The target is 3-hydroxyacyl-ACP dehydratase from Desulfovibrionaceae.

Target sequence: MISLETAVRAAGSPLHLTENGFEKTFVFPPDFVGFDGHFPGAPILPAVVQLMAGAQAAAEALSQLRAGHYTVSGVMRAKFLKPVEPDEQLVVTGTLTEDGAAPYAVVRILSGEDAVSHFRVTFSEVKP

Starting minibinder: MSKYIVYTLDSPIAYVLEDGKLRPEPGYNPYGKEIDVKPPDNVDLTEEEKELVRKLNGWVVVPN

Predicted starting complex, target first:
């Protein structure tokens, strides 16, 4: 059985970089492991899956845009606005902030025109 | 109060850390709330509590 984190990573499309940000698409089919027990008869994508998708996209973008190695150090100000059902196409979009001591990403997840969640992903640099 | 929700990278089921023990909390849903999520080392937990969360491959939910 693969971990939830690995399953989320496998569900993502190739990352697209923009000038100051990134975009990655996810679709979670009805048999996605993240729906197990959440909830019987009414599957709703767990909030933790949305956080993983955003963090994975942001970490990938950071690794391509900055020299050095970074690890996710946290999530801040996460809000979940709309339940997500199986087979919704989710667009994870974000902006990297590079003008501080430590980078962070402002992330939004959209289904169509609906904002589903938003949060900030923080990073720490890994020393060689 | 020493009650925290814990997410794990391994499973969609959340847990509750309470009184030095972890138990599943499958009905946890943060809608309508603003939360932070932090690694156990960045939360004011006992060393035993941090170890429990690390073994779960877990991160701690902190309400805003």
């Amino acid at each position: 059985m693969i971990s939830l984190e690995t399953a989320v990573r496998a569900a993502g499309s190739p990352l697209h970089l923009t000038e100051n940000g990134f975009e990655k698409t996810f679709v979670f089919p009805p048999d996605f492991v993240g729906f197990d027990g959440h909830f019987p008869g009414a599957p709703i994508l767990p909030a933790v899956v949305q956080l993983m998708a955003g963090a994975q996209a942001a970490a990938e973008a950071l690794s391509q845009l900055r020299a050095g190695h970074y690890t996710v150090s946290g999530v801040m100000r996460a809000k979940f606005l709309k339940p997500v059902e199986p087979d919704e196409q989710l667009v994870v979009t974000g902006t990297l902030t590079e003008d501080g001591a430590a980078p962070y990403a402002v992330v939004r997840i959209l289904s169509g025109e609906d904002a589903v969640s938003h949060f900030r992903v923080t990073f720490s640099e890994v020393k060689p | 109060m020493s009650k925290y929700i814990v997410y794990t990278l391994d499973s969609p089921i959340a847990y509750v850390l309470e009184d030095g023990k972890l138990r599943p909390e499958p009905g946890y849903n943060p809608y309508g709330k603003e939360i932070d999520v932090k690694p156990p080392d960045n939360v004011d937990l006992t060393e035993e509590e941090k170890e429990l969360v690390r073994k779960l491959n877990g991160w701690v939910v902190v309400p805003n």

Every structure and binding outcome here comes from computation rather than from experiment.

## Trial 1: Glu34Lys and Asn64Arg

The binder's loop residue Glu34 lies against target Arg77 and forms a salt bridge with target Lys79, while its terminal Asn64 grazes Arg77. With Glu34Lys and Asn64Arg, predicted binding weakens.

The salt bridge disappears, and Arg64 puts a positive charge beside target Arg77. This basic patch probably disfavors more positive charge. The starting design remains the current lead.

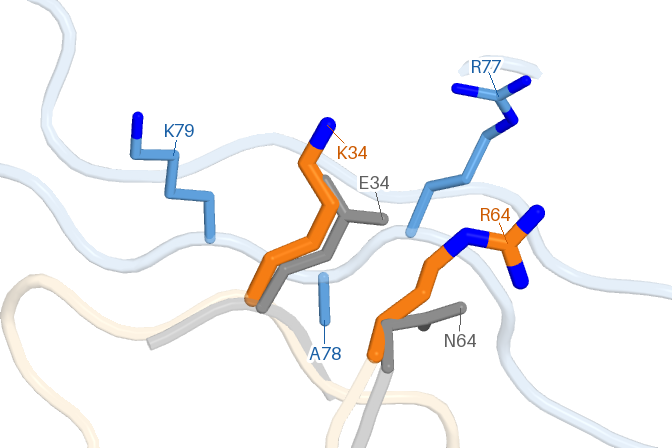
Glu34Lys and Asn64Arg near target Arg77 and Lys79, with old side chains gray, new ones orange and target residues blue. Here and below, any dashes link polar atoms that lie close in one sampled model; a bond that most other predictions lack is treated as absent in the text.

## Trial 2: Pro12Asp and Pro39Leu

In the binder's loops, Pro12 rests on target Gly34 and Pro39 brushes target Ser73. The predicted consequence of Pro12Asp and Pro39Leu is weakened binding.

Asp12 adds contact with target Pro46, while Leu39 stays peripheral. Losing proline's rigidity or partly burying a charge could explain the decline.

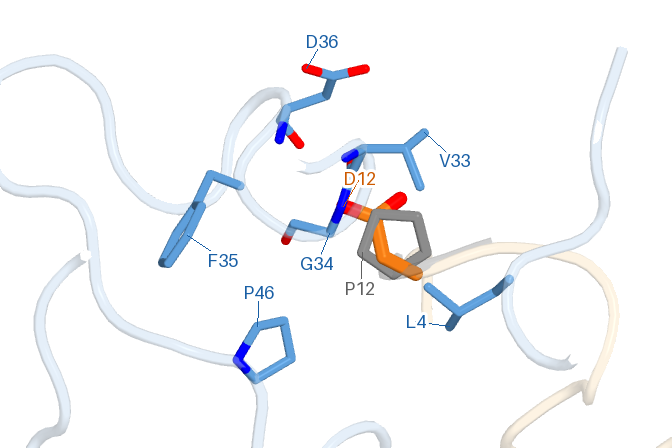
Pro12Asp beside target Gly34 and Pro46.

## Trial 3: Ile13Val

Ile13Val trims a binder loop residue that only skims target Asp36. Modelled binding holds steady versus the current lead.

Val13 makes no lasting target contact, suggesting that the missing methyl group contributed little. The swap is not kept.

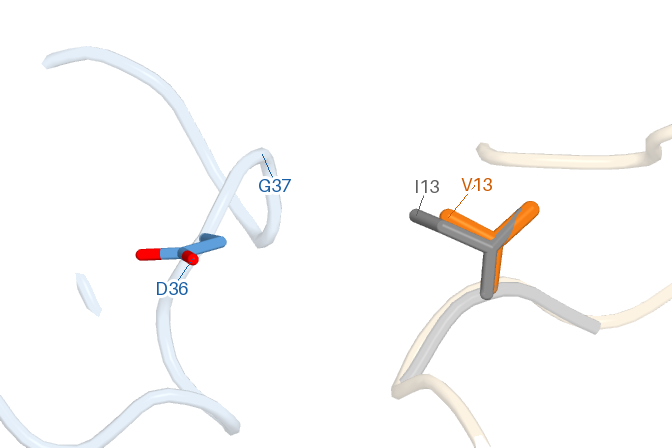
Ile13Val near target Asp36 and Gly37.

## Trial 4: Ser11Arg and Trp59Phe

The binder's loop residue Ser11 lightly touches target Leu4, and its strand residue Trp59 covers target Val72, Ser73 and Gly74. The Ser11Arg and Trp59Phe variant is predicted to lose a great deal of affinity.

The complex cannot be modelled reliably, so contacts offer no explanation. The smaller ring may cover too little surface, or arginine may crowd the loop. Neither swap is kept.

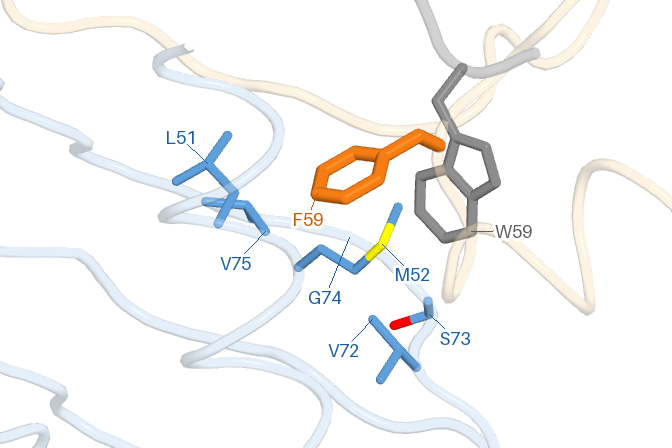
Trp59Phe with target Val72, Ser73 and Gly74.

## Trial 5: Tyr28Phe and Tyr31Gln

Within one binder loop, Tyr28 grazes target His38, and Tyr31 lies along target Phe80, Leu81, Lys82 and Pro83. When Tyr28Phe and Tyr31Gln enter the current lead, computed binding holds steady.

Gln31 retains only the Pro83 contact, but binder Gly32 gains a backbone hydrogen bond with target Phe80, which may offset the loss. The pair is set aside.

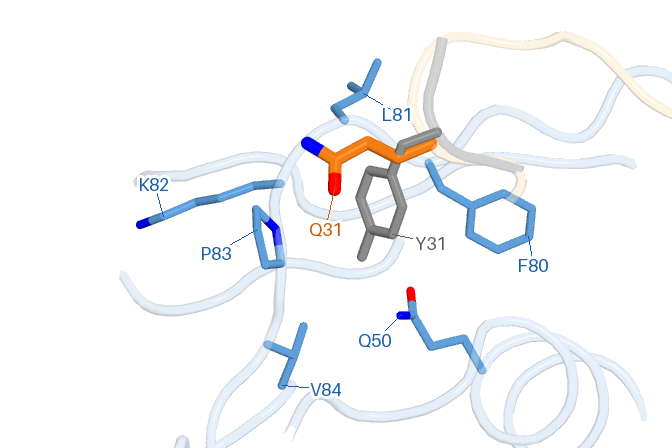
Tyr31Gln alongside target Phe80 through Val84.

## Trial 6: Pro12Ile

The swap is Pro12Ile, where the binder's loop meets target Gly34. Its predicted effect is a looser hold on the target.

Ile12 reaches target Leu4 and Pro46 as well, but binder Leu9 stops leaning on target Glu5. The branched side chain may gain its contacts by disturbing the rest of the loop.

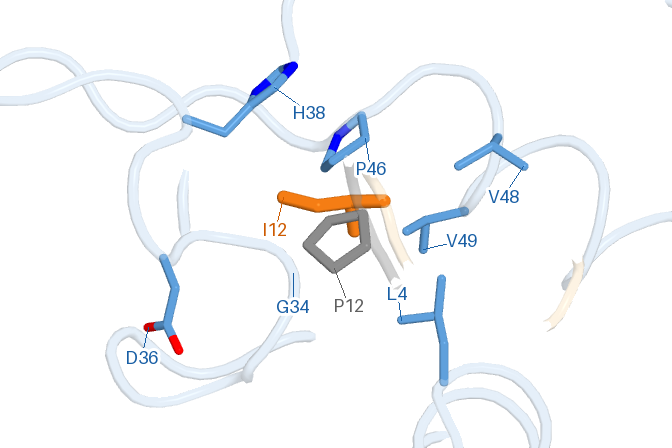
Pro12Ile among target Leu4, Gly34 and Pro46.

## Trial 7: Tyr7Met and Pro30Ile

Tyr7, in the binder's first strand, touches target Val48, while its loop residue Pro30 sits against target Ala47 and Phe80. With Tyr7Met and Pro30Ile, modelled binding weakens.

Both replacements keep those partners, Met7 adds target Leu51, and binder Gly32 bonds to the backbone of Phe80. However, binder Ile35 shifts from Phe80 to target Ala78, and binder Leu9 loses its backbone hydrogen bond and packing with target Glu5. Losing that anchor may outweigh the gains.

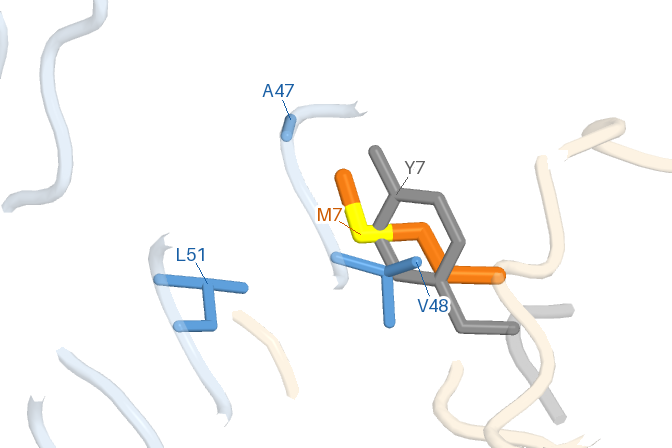
Tyr7Met facing target Ala47, Val48 and Leu51.

## Trial 8: Tyr28Phe and Ile35Leu

Binder Tyr28 skims target His38. Ile35, in a binder strand, makes backbone hydrogen bonds with target Arg77 and Ala78 and touches target Phe80. The computed consequence of Tyr28Phe and Ile35Leu is strengthened binding, and this becomes the current lead.

Leu35 keeps the backbone bonds but leaves Phe80, Phe28 has no stable partner, and binder Leu9 loses its packing against target Glu5. These contacts do not explain the gain. Tyr28Phe was also part of a neutral pair, which hints at Leu35 without isolating it.

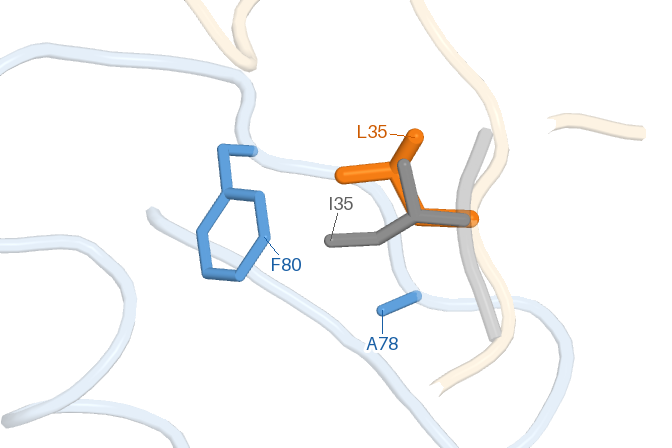
Ile35Leu next to target Ala78 and Phe80.

## Trial 9: Asn29Pro

Asn29Pro alters a binder loop residue with no persistent target contact. Predicted binding deteriorates versus the current lead.

Pro29 takes over target Ala47 and Phe80 from binder Pro30. New contacts form with target His38 and Phe39, but binder Leu9 loses its backbone bond to target Glu5. Adjacent prolines probably reshape the loop and shift how the binder sits.

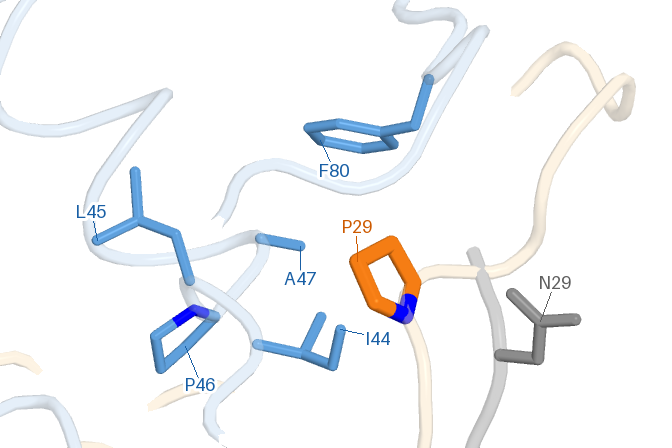
Asn29Pro near target Ala47 and Phe80, with the old binder overlaid on the new pose.

## Trial 10: Thr8Ser and Leu9Lys

The binder's strand residue Thr8 brushes target Leu4, Val48 and Met52. Its loop neighbor Leu9 touches Met52 and bonds to the backbone of target Glu5. The Thr8Ser and Leu9Lys variant is expected to gain affinity, and both swaps carry forward.

Lys9 preserves those interactions and also lies against Glu5. Lysine plausibly suits this spot, offering a hydrocarbon stem to methionine and a positive tip near glutamate. Elsewhere, binder Pro39 and Asn42 engage target Ser73, binder Val37 and Trp59 lose some packing, and binder Asp10 approaches the like-charged Glu5.

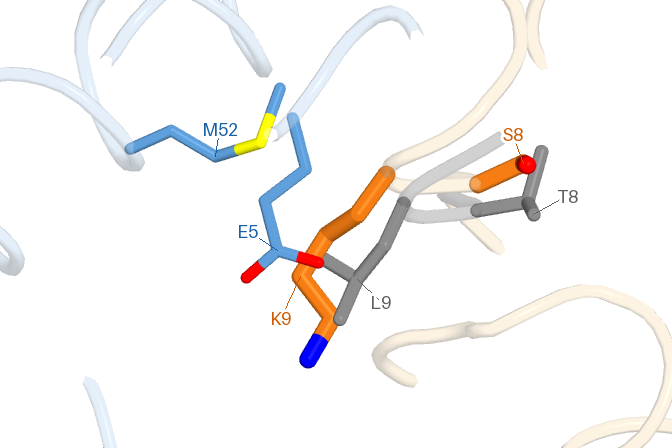
Leu9Lys and Thr8Ser with target Glu5 and Met52.

## Trial 11: Pro30Ala and Gly32Ala

Binder Pro30 nestles against target Ala47 and Phe80, and Gly32 in the same loop just reaches Phe80. When Pro30Ala and Gly32Ala are introduced, predicted binding declines sharply.

Ala30 loses Ala47, while Ala32 remains marginal. So small a contact change suggests that backbone shape matters too: proline restrains a loop, and glycine allows turns that alanine resists.

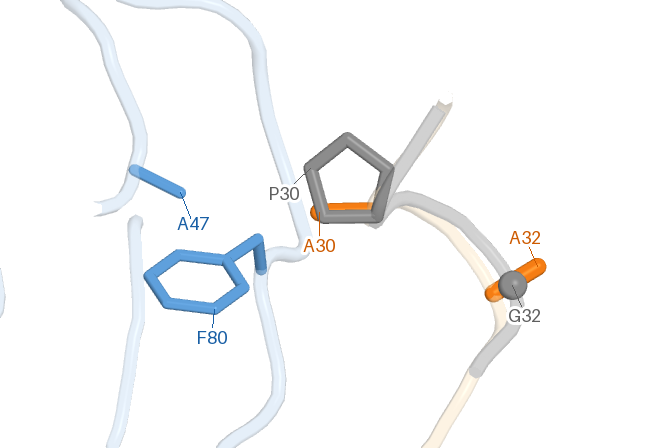
Pro30Ala and Gly32Ala beside target Ala47 and Phe80.

## Trial 12: Lys9Ser and Leu35Ile

The swaps are Lys9Ser, at the binder's contact with target Glu5 and Met52, and Leu35Ile, where its strand pairs with target Arg77 and Ala78. The modelled effect is a looser hold.

Ile35 keeps the pairing, but Ser9 loses the backbone bond and makes only glancing contacts. Binder Val37 and Trp59 regain packing as Pro39 and Asn42 release target Ser73. Serine is probably too short, though the reversal at position 35 may share the blame.

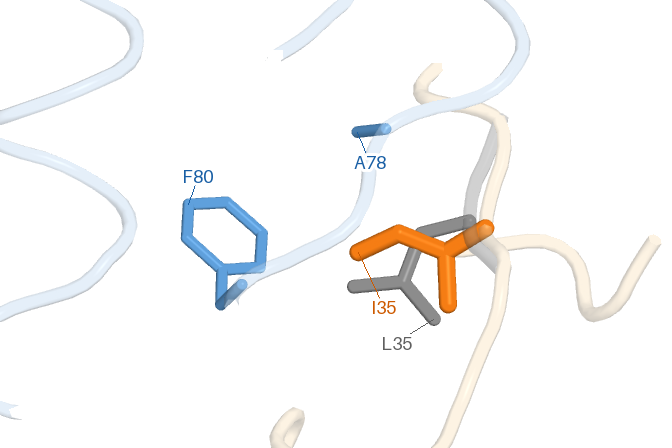
Leu35Ile near target Ala78 and Phe80.

## Trial 13: Pro12Leu

Binder Pro12 still sits over Gly34 in a target helix. With Pro12Leu, computed binding weakens greatly.

Leu12 leaves Gly34 for target Leu4, Phe32, Pro46, Val48 and Val49. Meanwhile, binder Lys9 loses its backbone bond and packing with target Glu5, and binder Tyr7 loses a contact with target Leu51. Fitting leucine into this hydrophobic patch seems to pry its neighbors away.

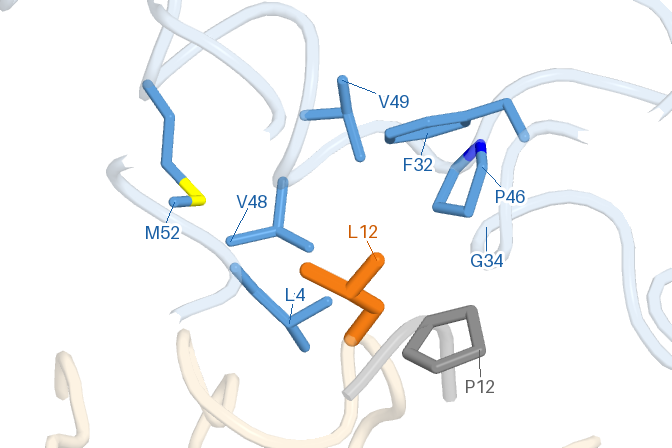
Pro12Leu among target Leu4, Phe32, Pro46, Val48 and Val49.

## Trial 14: Pro63Glu

Pro63, near the binder's tail end, has no regular partner on the target. The predicted consequence of Pro63Glu is preserved binding.

Glu63 finds no partner either, which likely explains the tolerance. Elsewhere, binder Val37 and Trp59 gain packing while binder Asn42 and Asn57 lose hydrogen bonds. The current lead keeps its proline.

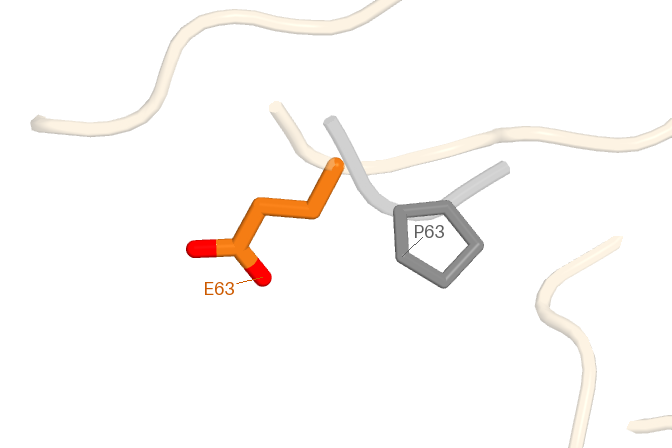
Pro63Glu, with the old binder overlaid on the new pose and no target residue close enough to draw.

## Trial 15: Pro12Trp

Pro12Trp puts a double ring where the binder's loop touches target Gly34. Modelled binding deteriorates steeply versus the current lead.

Trp12 contacts target Leu4, Val33 and Gly34, but binder Lys9 again parts from target Glu5, and binder Tyr7 from target Leu51. With aspartate, isoleucine and leucine also faring poorly, this position appears to need proline's compact, constrained shape.

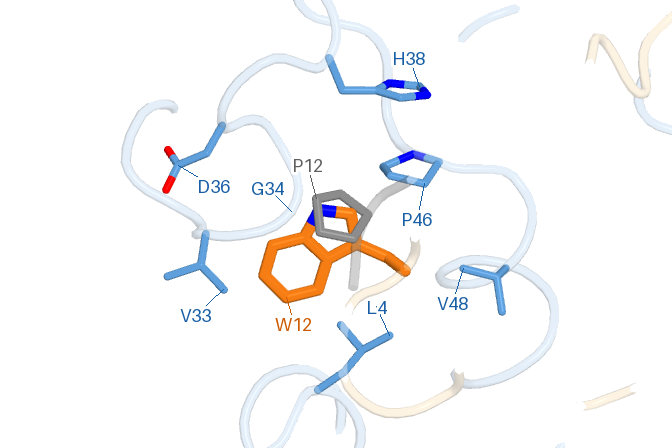
Pro12Trp against target Leu4, Val33 and Gly34.

## Trial 16: Asp10Tyr and Pro39Leu

In the binder's loops, Asp10 sits near the negative charge of target Glu5, and Pro39 rests on target Ser73. The Asp10Tyr and Pro39Leu variant is predicted to lose affinity.

Tyr10 touches target Ser3, Leu39 keeps Ser73, and binder Lys9 gains a salt bridge with Glu5. Yet binder Asn42 and Asn57 lose their hydrogen bonds to Ser73 and Glu5, respectively. Those bonds also vanished in the neutral trial 14, so contacts leave the decline unexplained. Pro39Leu, now in two unfavorable pairs, is a suspect.

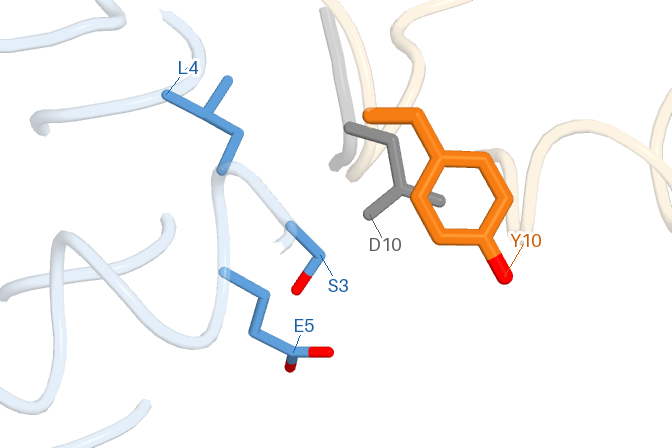
Asp10Tyr near target Ser3, Leu4 and Glu5.

## Trial 17: Pro30Trp and Gly32Asn

The binder's Pro30 meets target Ala47 and Phe80, with its Gly32 at the edge of that contact. When Pro30Trp and Gly32Asn enter the current lead, computed binding falls sharply.

Trp30 adds target Val48, and Asn32 forms a backbone hydrogen bond with Phe80. Despite extra packing elsewhere, binder Lys9 loses its grip on target Glu5. The bulkier loop may tilt the binder away from that anchor.

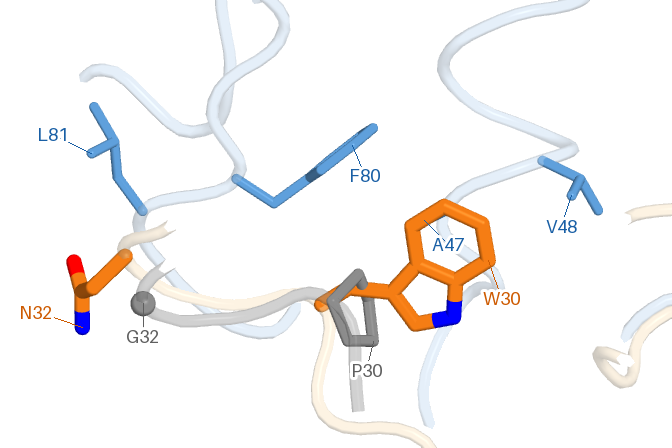
Pro30Trp and Gly32Asn with target Ala47, Val48 and Phe80.

## Trial 18: Tyr7Phe

The swap is Tyr7Phe, on the binder strand that lies against Val48 and Leu51 of a target helix. The predicted effect is a tighter hold, making this the current lead.

Phe7 keeps both partners, and binder Trp59 regains target Val72. Removing the hydroxyl probably spares a polar group an oily environment while preserving the ring's fit.

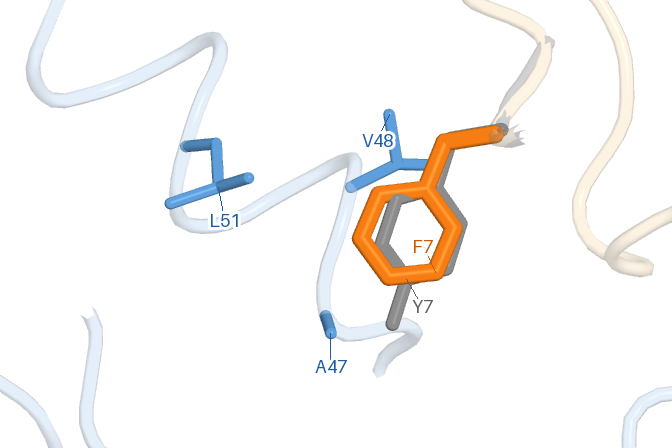
Tyr7Phe facing target Ala47, Val48 and Leu51.

## Trial 19: Lys9Leu

Binder Lys9 lies against target Glu5 and Met52 and bonds to the Glu5 backbone. With Lys9Leu, which restores the starting residue, predicted binding weakens.

Leu9 makes the same contacts, and binder Asp10 even moves away from Glu5, so contacts alone do not account for the drop. Lysine's charge may help between these acidic residues. This lone swap also suggests that Lys9 contributed to the gain in trial 10.

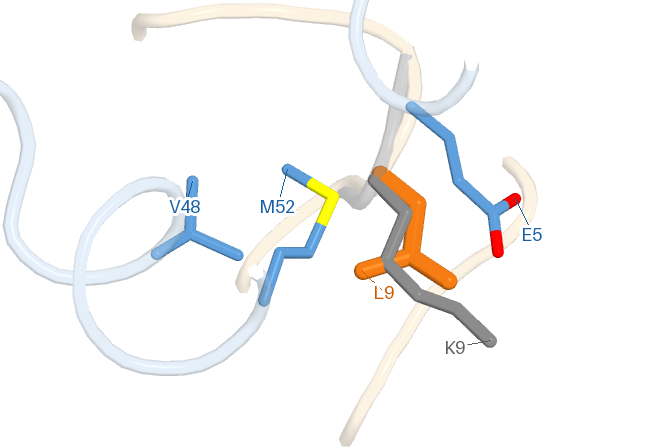
Lys9Leu beside target Glu5, Val48 and Met52.

## The final design

The best design comes from trial 18 and carries Tyr7Phe, Thr8Ser, Leu9Lys, Tyr28Phe and Ile35Leu. It is predicted to bind far better than the start, and its interface is modelled with confidence.

Final sequence: MSKYIVFSKDSPIAYVLEDGKLRPEPGFNPYGKELDVKPPDNVDLTEEEKELVRKLNGWVVVPN

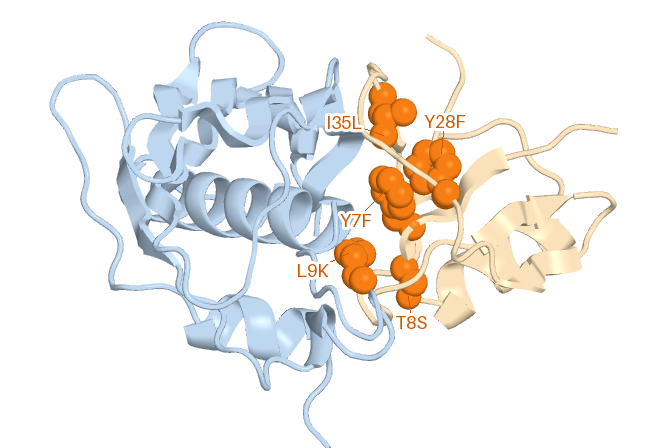
The final complex, with the target pale blue, the binder pale orange and side chains that differ from the start as orange spheres.

## What this target wants

The predictions favor hydrophobic rings against the target helix bearing Val48, Leu51 and Met52. Binder Phe7 and Trp59 supply them, although Trp59 was only tested in a paired swap. At binder position 9 they favor lysine, long enough to reach Met52 and positively charged beside target Glu5. Every variant seen to lose this position's backbone bond to Glu5 fared worse.

Along target Val75 to Ala78, the favored binder forms backbone hydrogen bonds through Leu35 and Val37, with acidic Glu34 facing target Arg77 and Lys79. Its loops stay compact, with Pro12 on target Gly34, Pro30 against target Ala47 and Phe80, and glycine at position 32. Binder positions 13, 31 and 63 appear more forgiving.

The predictions argue against adding positive charge near target Arg77 and Lys79, replacing the binder's interface prolines, or adding another at position 29. Above all, they disfavor bulky loop side chains that gain local contacts while dislodging the anchor at target Glu5.